# Designing a minibinder for a Uma2 family endonuclease

The target is a Uma2 family endonuclease from Cyanophyceae, possibly just one domain of it.

Target sequence: MNPQRSPHAATTQCASDYLRERLMGQVIVRVQLPITLPPDSEPEPEIAIVRLELRKDFDRHPQPEDVLFLAEVADSTLNGDRTRKAKLYAKANISEYWVLDVNKRQVLGFRRSNGDRYGEEFTLSENDSIELSTFQGIVFSTGQLFP

Starting binder: NLTLALAFVAAYAEIYDVYRKDKDDIEALEEILAKIEKLIEKIYKNGSSPFARELRRELEFFKRFIKRRLRELQ

Structure prediction before any mutation:
Amino acid sequence: MNPQRSPHAATTQCASDYLRERLMGQVIVRVQLPITLPPDSEPEPEIAIVRLELRKDFDRHPQPEDVLFLAEVADSTLNGDRTRKAKLYAKANISEYWVLDVNKRQVLGFRRSNGDRYGEEFTLSENDSIELSTFQGIVFSTGQLFP
Amino acid sequence: NLTLALAFVAAYAEIYDVYRKDKDDIEALEEILAKIEKLIEKIYKNGSSPFARELRRELEFFKRFIKRRLRELQ
């Protein structure tokens, strides 16, 4: 399957638009753009939510301290996204990371990094709702992330 | 150009704050839309950095959202 064509691309667009709408005025939502993780990794997460305030990195990619939330959209990449990438983001102390499973229409969520791995993992189905850890008081419907 | 980036961020946040207070007022939304368009133009004239492009993209989304909201209220 072409990773950008059908359910993957539709989910990326749907989820990023939903997150933008719910967090408008408070963040910048980046889609498939690089972030810089120490010591020298520059992944391109499917969706990154970065803080809107103060940008000393005006000419640089966001750093871990700028990143409030990351998501990957997984069609054929689920295993790598939930293992290798989760470890990468935990080591960078990214506070919250989700894998959007396009086939199951589920969220596999990760929180509470200890600098090596995430200490909290959870699964949300379409009918679940959740608040992002950084945005208490804003409720997101899991089903609205998927087309 | 950090000083310009801070000014653009502050302007965006201010426009959103006005929207939040008057989100159902057609006249207020039309004024907000004009402010958004003016800020997009100002950023375009004064910034070609990746951050300026990202901020313009957020403002373009906000513009489309306000236009949709105006259609819903009319």

All structures and binding effects described here are computer predictions, not laboratory measurements.

1. Is it true, as a colleague thinks, that a binder with arginine in place of Glu54, tryptophan in place of Phe61 and leucine in place of Phe65 binds more poorly than the starting design? Yes, predicted binding is far weaker, and the variant has no reliable placement on the target. All three positions lie in the binder's third helix. Glu54 forms a salt bridge with target Arg30, which arginine would probably repel, and both phenylalanines rest against target Glu21 and Met24. Any of the swaps could be responsible, and the start remains the working design.

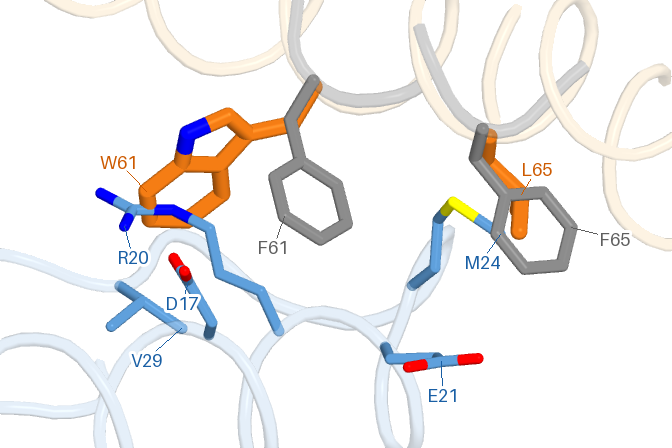
Tryptophan in place of Phe61 and leucine in place of Phe65, overlaid on the earlier pose near target Asp17, Arg20, Glu21 and Met24, with old side chains gray, new ones orange and target residues blue. Here and below, any dashes link polar atoms that lie close in one sampled model; the discussion ignores those that don't recur across predictions.

2. Is the interaction likely to be reinforced by tyrosine in place of Leu6, lysine in place of Glu54 and tyrosine in place of Phe61? No, it is likely to be severely undermined, and again no dependable pose emerges. Leu6, in the first helix, normally touches target Leu54. Lysine, like arginine, would bring positive charge toward target Arg30, though its effect cannot be separated from that of the tyrosines.

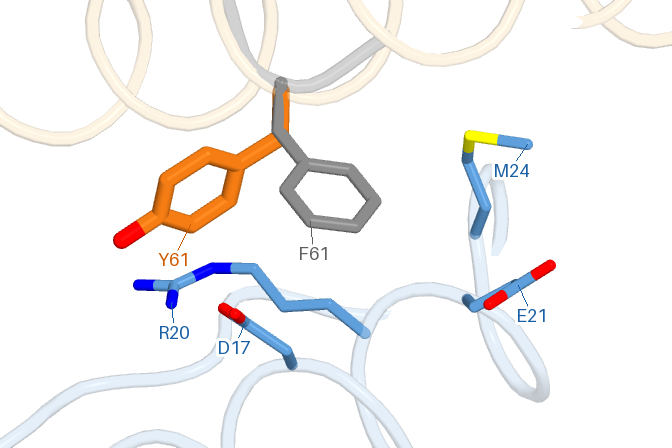
Tyrosine in place of Phe61, overlaid on the earlier pose beside target Asp17, Arg20, Glu21 and Met24.

3. Aspartate in place of Glu54: good idea or bad idea for binding? A good idea, with a large rise in predicted affinity. The shorter acid keeps the salt bridge to target Arg30, adds another to target Arg55 and packs against target Ile28. Elsewhere, binder Tyr16 gains a hydrogen bond to the backbone of target Met24, while binder Val9 loosens from target Leu52. Holding the negative charge closer to the helix seems to suit this basic patch. The variant becomes the working design.

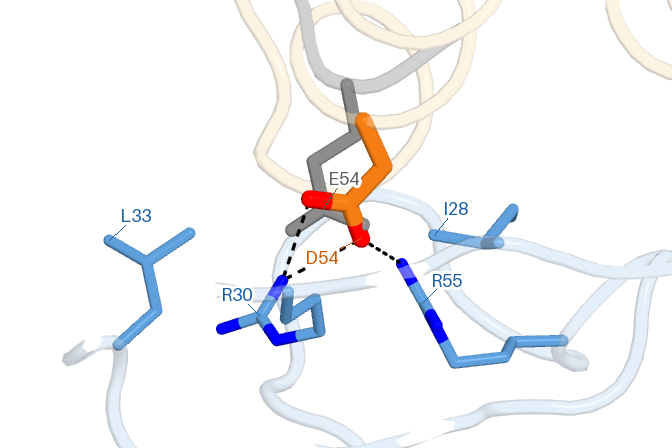
Aspartate in place of Glu54, with target Ile28, Arg30, Leu33 and Arg55.

4. How does alanine in place of Glu58 change binding? It sharply erodes predicted binding. From the third helix, Glu58 makes a salt bridge with target Arg20, packs against target Ile28 and hydrogen-bonds to the backbone of target Val29. Alanine has neither the reach nor the charge for this and keeps no lasting contact. As the only swap here, it marks Glu58 as an anchor.

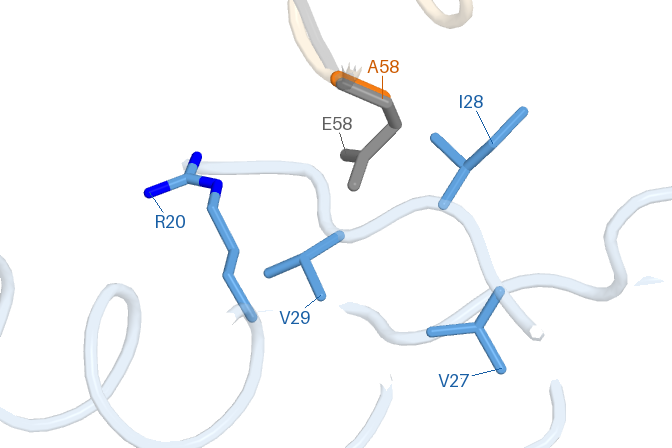
Alanine in place of Glu58, with target Arg20, Val27, Ile28 and Val29.

5. Could you check whether glycine in place of Asp54, with tyrosine in place of Leu55, gives the target a stronger partner? No, the modelled partner is much weaker. Glycine gives up the salt bridges to target Arg30 and Arg55 and only grazes target Leu33. Position 55 trades a faint contact with target Leu52 for an equally faint one with target Phe58, and the binder shifts. Losing the acid is a plausible cause, though glycine also tends to destabilize helices and the tyrosine may contribute.

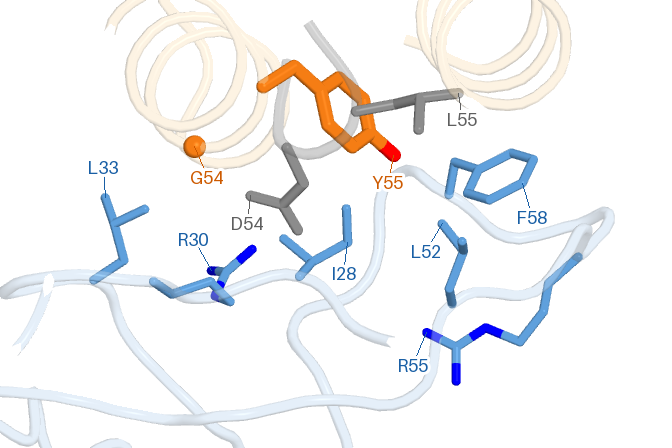
Glycine in place of Asp54 and tyrosine in place of Leu55, with target Ile28, Arg30, Leu33, Leu52, Arg55 and Phe58.

6. Do glutamine in place of Tyr16, lysine in place of Pro50 and asparagine in place of Glu58 tend to improve or spoil binding? Together they are predicted to spoil it badly. Gln16 only brushes target Met24 and Gly25, without the tyrosine's hydrogen bond, and Lys50 loses the proline's contact with target Asp59. Short, neutral Asn58 hardly reaches target Arg20, Ile28 or Val29, and the pose moves. Given the alanine result, losing Glu58 may be explanation enough.

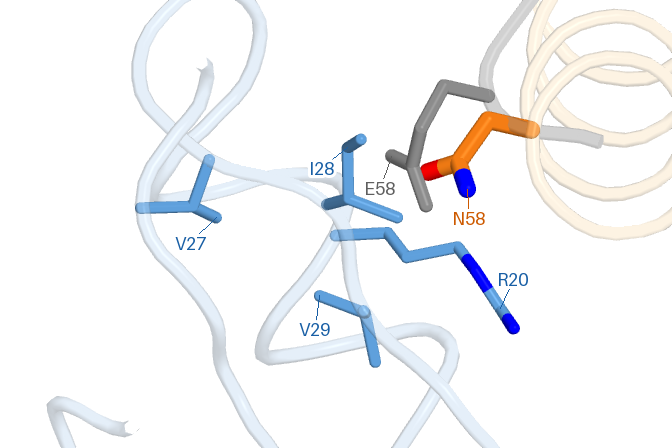
Asparagine in place of Glu58, with target Arg20, Val27, Ile28 and Val29.

7. Is it true, as a colleague thinks, that serine in place of Tyr16 and isoleucine in place of Phe51 bind more poorly than the working design? Yes, far more poorly in the prediction. Phe51, early in the third helix, spreads across target Ile28, Glu53, Leu54, Arg55 and Phe58, with a backbone hydrogen bond to the last. Isoleucine touches only target Phe58 and Asp59. Ser16 still meets target Met24 but loses its hydrogen bond, and the binder slides, breaking the bond between its Tyr12 and target Gly25. Neither swap can be singled out.

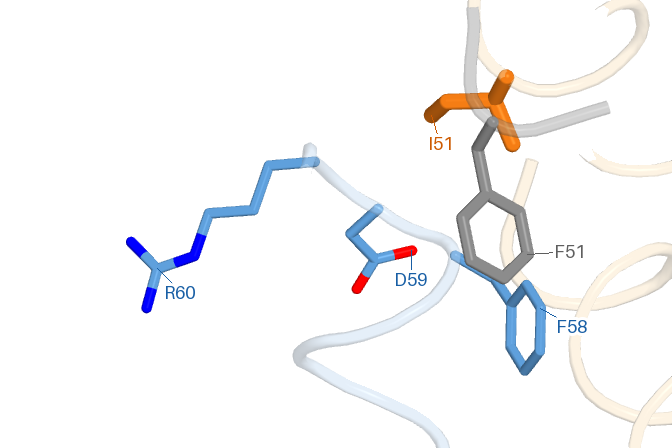
Isoleucine in place of Phe51 near target Phe58, Asp59 and Arg60, with the old binder overlaid on the new pose.

8. Is the interaction likely to be reinforced by leucine in place of Phe61? No, it is likely to be greatly undermined, and the binder cannot be placed with confidence. Phe61 lies across target Asp17, Arg20, Glu21 and Met24. Leucine is also hydrophobic, so this surface appears to need the breadth and flatness of the phenyl ring as well.

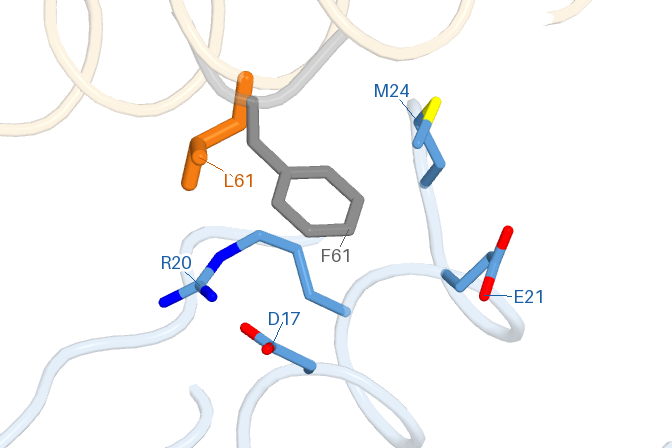
Leucine in place of Phe61, with target Asp17, Arg20, Glu21 and Met24.

9. Serine in place of Asn1, glutamate in place of Leu2 and isoleucine in place of Pro50: good idea or bad idea? A good idea, as predicted affinity rises. Little changes at the binder's tip, where position 1 still skims target Phe58 and position 2 still touches target Leu54. Pro50 packs only against target Asp59, whereas Ile50 adds a backbone hydrogen bond to it and reaches target Arg60 and His61. That wider hold on the loop is the likeliest source of the gain, though it is not tested alone. All three swaps enter the working design.

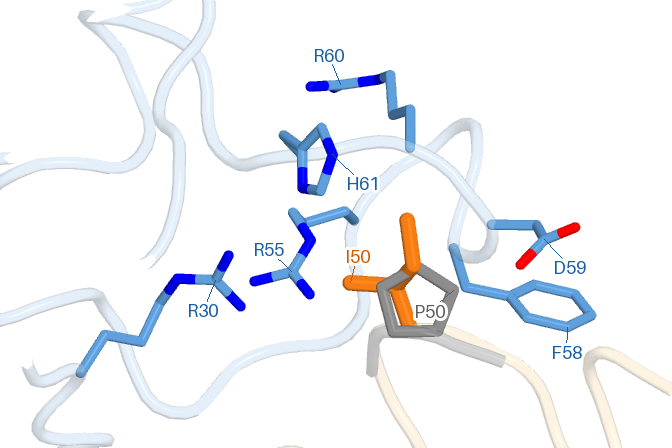
Isoleucine in place of Pro50, with target Phe58, Asp59, Arg60 and His61.

10. Briefly, how do glutamine in place of Arg57, leucine in place of Phe61 and isoleucine in place of Arg68 change binding? They erode it heavily in the prediction. Gln57 removes a positive charge near target Arg30, which might be expected to help. But Ile68 forfeits a salt bridge with target Glu21, and Leu61 keeps only target Arg20 of the ring's partners. The leucine, already damaging alone, could mask any benefit at position 57.

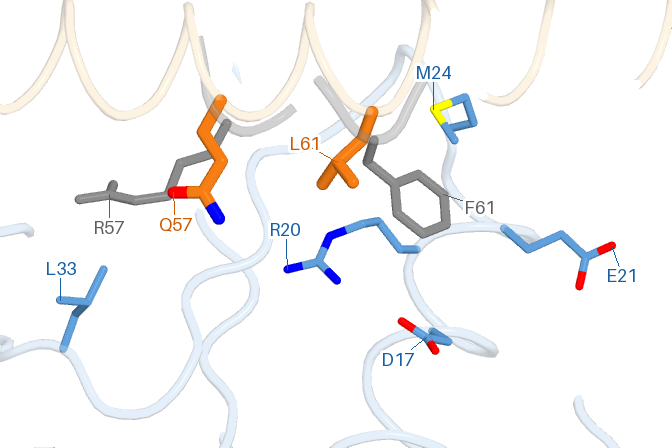
Leucine in place of Phe61 and glutamine in place of Arg57, with target Asp17, Arg20, Glu21, Met24 and Leu33.

11. Would tyrosine in place of both Leu6 and Phe61 give the target a stronger partner? No, a weaker one is predicted. Tyr6 touches target Leu54 as leucine does, while binder Glu2 moves from that residue to target Phe58. Tyr61 keeps target Arg20 but loses target Asp17, Glu21 and Met24. The added hydroxyl may stop the ring from settling there, although Tyr6 could share the blame.

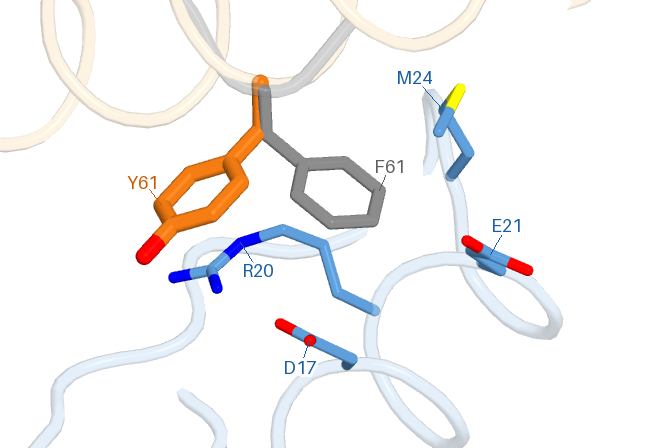
Tyrosine in place of Phe61, with target Asp17, Arg20, Glu21 and Met24.

12. Does isoleucine in place of Val9 tend to improve or spoil binding? It seems to do neither in the prediction. The extra carbon turns a slight touch on target Leu52 into packing against target Leu52 and Glu53. Meanwhile binder Ser49 leaves target Asp59 and binder Phe51 leaves target Ile28, perhaps cancelling the gain. The working design keeps valine.

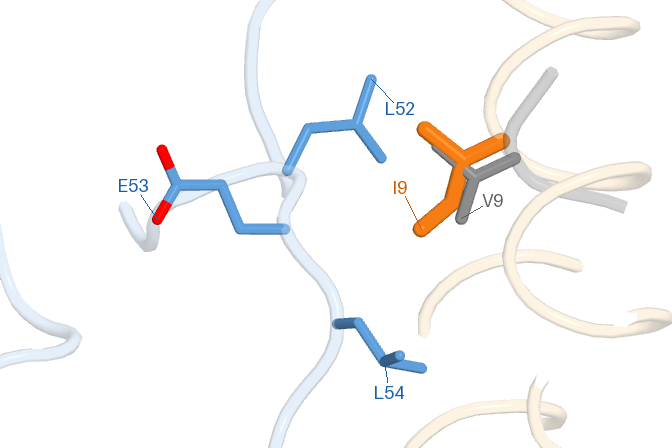
Isoleucine in place of Val9, with target Leu52, Glu53 and Leu54.

13. Is it true, as a colleague thinks, that methionine in place of Ala5 and alanine in place of Tyr16 bind more poorly than the working design? No, this variant is predicted to bind more strongly. Long, flexible Met5 reaches target Phe58 as well as target Leu54, which alanine already touches. Ala16 gives up target Gly25 but keeps target Met24, against which binder Tyr12 now packs and to whose backbone binder Arg20 now hydrogen-bonds. The smaller side chain may let these first-helix neighbors close in, but the credit belongs to the pair. Both swaps join the working design.

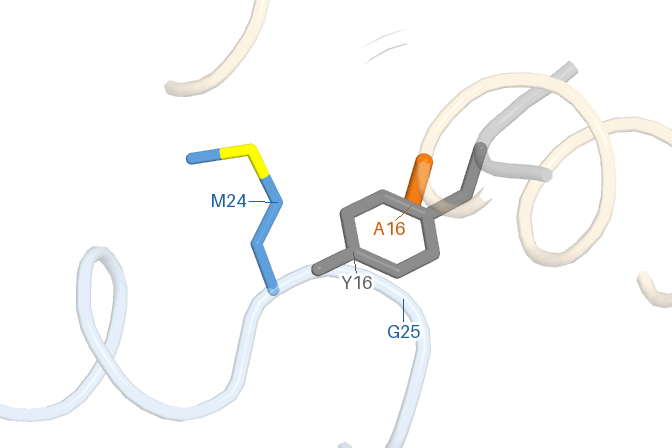
Alanine in place of Tyr16, with target Met24 and Gly25.

14. Is the interaction likely to be reinforced by asparagine in place of Asp24, glutamine in place of Glu37 and alanine in place of Phe51? No, it is likely left about as it is. Binder positions 24, in a loop, and 37, in the second helix, have no steady contact before or after. Ala51 loses target Ile28, Glu53 and Leu54, but still packs against target Phe58 and makes a backbone hydrogen bond with it. The ring seems dispensable in this setting, though the swaps are not adopted.

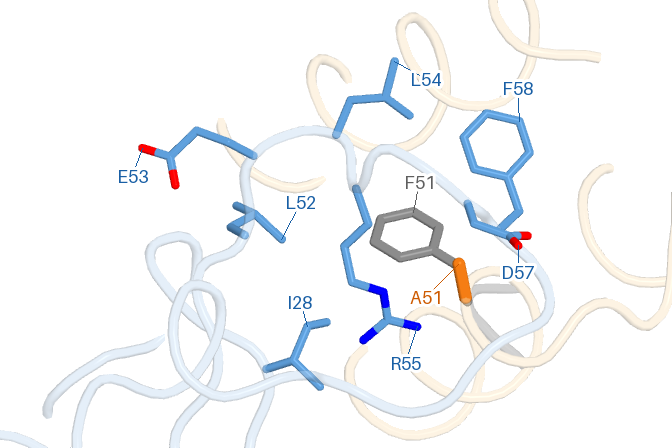
Alanine in place of Phe51, with target Ile28, Glu53, Leu54 and Phe58.

15. Isoleucine in place of Val9, now alongside Met5 and Ala16: good idea or bad idea? Neither, really, as predicted binding holds steady. Valine now packs against target Leu52, and isoleucine extends this to target Glu53 and Leu54. The additional contact brings no evident benefit, so valine stays.

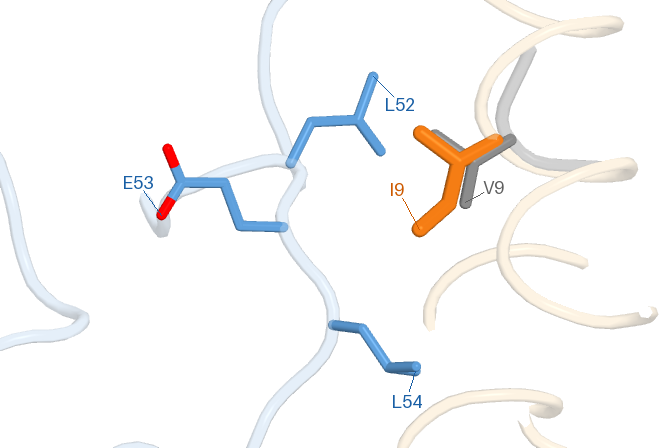
Isoleucine in place of Val9, beside target Leu52, Glu53 and Leu54.

16. In short, how does tryptophan in place of Ser49 change binding? It erodes predicted binding severely. Ser49, in the loop before the third helix, only brushes target Phe58, whereas tryptophan packs against target Phe58 and Asp59. These contacts do not explain the loss. One possibility is that a small polar residue helps start the helix and a bulky ring disturbs it.

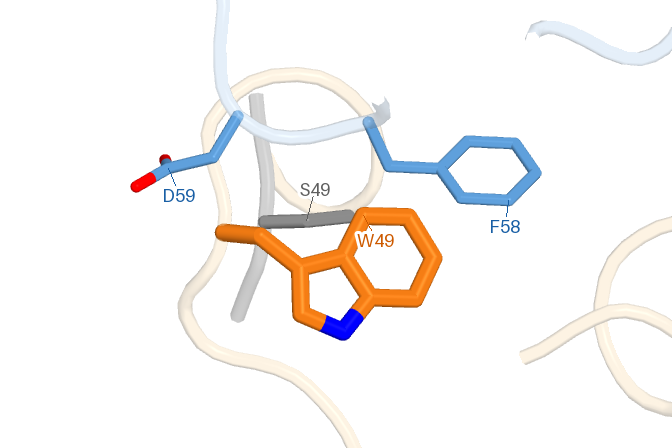
Tryptophan in place of Ser49, with target Phe58 and Asp59.

17. Could you check whether tyrosine in place of Ile50, with proline in place of Glu58, gives the target a stronger partner? No, the computed partner is far weaker. Tyr50 keeps target His61 but exchanges target Arg60 for target Leu33 and Pro34. Pro58 loses all the glutamate's contacts and may also kink the helix, while binder Val9 and Phe51 lose packing. Since removing Glu58 is costly by itself, little can be concluded about the tyrosine.

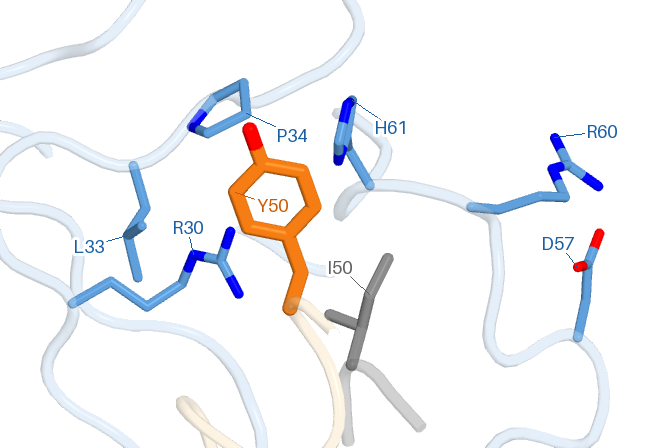
Tyrosine in place of Ile50, with target Leu33, Pro34, Arg60 and His61.

18. Do isoleucine in place of Val9, alanine in place of Phe51 and glutamate in place of Lys67 tend to improve or spoil binding? They seem to do neither, with predicted binding about level. Ile9 meets target Leu52 just as valine does, and position 67 has no lasting contact with either charge. Ala51 again sheds the ring's wider packing but holds target Phe58, with a backbone hydrogen bond. The working design is unchanged.

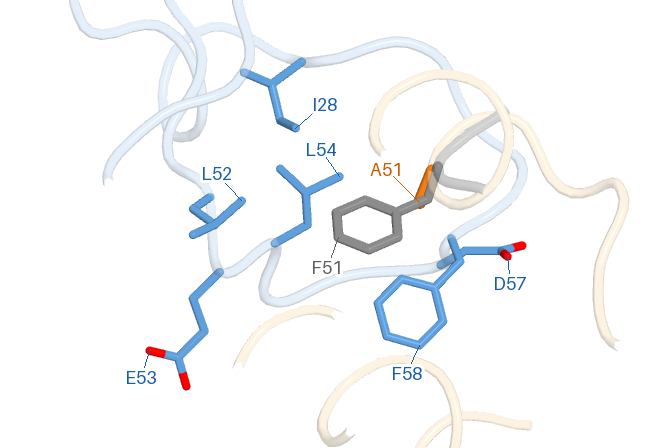
Alanine in place of Phe51, beside target Ile28, Glu53, Leu54 and Phe58.

The best design overall is variant 13, which carries Ser1, Glu2, Met5, Ala16, Ile50 and Asp54. It is predicted to bind far better than the start, with a confidently modelled interface.

Final binder: SETLMLAFVAAYAEIADVYRKDKDDIEALEEILAKIEKLIEKIYKNGSSIFARDLRRELEFFKRFIKRRLRELQ

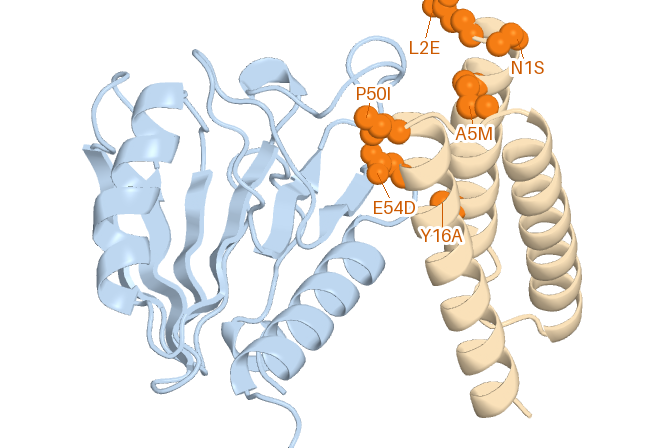
The final complex, with the target pale blue, the binder pale orange and side chains that differ from the start as orange spheres.

For this target, the predictions favor a third helix with three anchors: aspartate at binder position 54 facing target Arg30, glutamate at 58 reaching target Arg20 and the Val29 backbone, and phenylalanine at 61 lying across target Asp17, Arg20, Glu21 and Met24. Each is supported by a single swap. Binder Phe62 and Phe65 add hydrophobic cover over target Met24, though neither is tested alone.

Around this core, the predictions favor isoleucine at binder position 50 against target Arg60 and His61, and methionine at 5 paired with alanine at 16, all on the evidence of combined swaps. Binder Leu6 and Val9 meet target Leu54 and Leu52, and binder Tyr12 bonds to the backbone of target Gly25. Position 9 accepts valine or isoleucine, and position 51 appears to accept phenylalanine or alanine.

The predictions argue against removing the acid at binder position 58, putting leucine at 61 or putting tryptophan at 49. Variants with a positive residue or glycine at 54, or with tyrosine or tryptophan at 61, also fare worse, though always alongside other swaps. Extra contact alone is no guarantee of better predicted binding.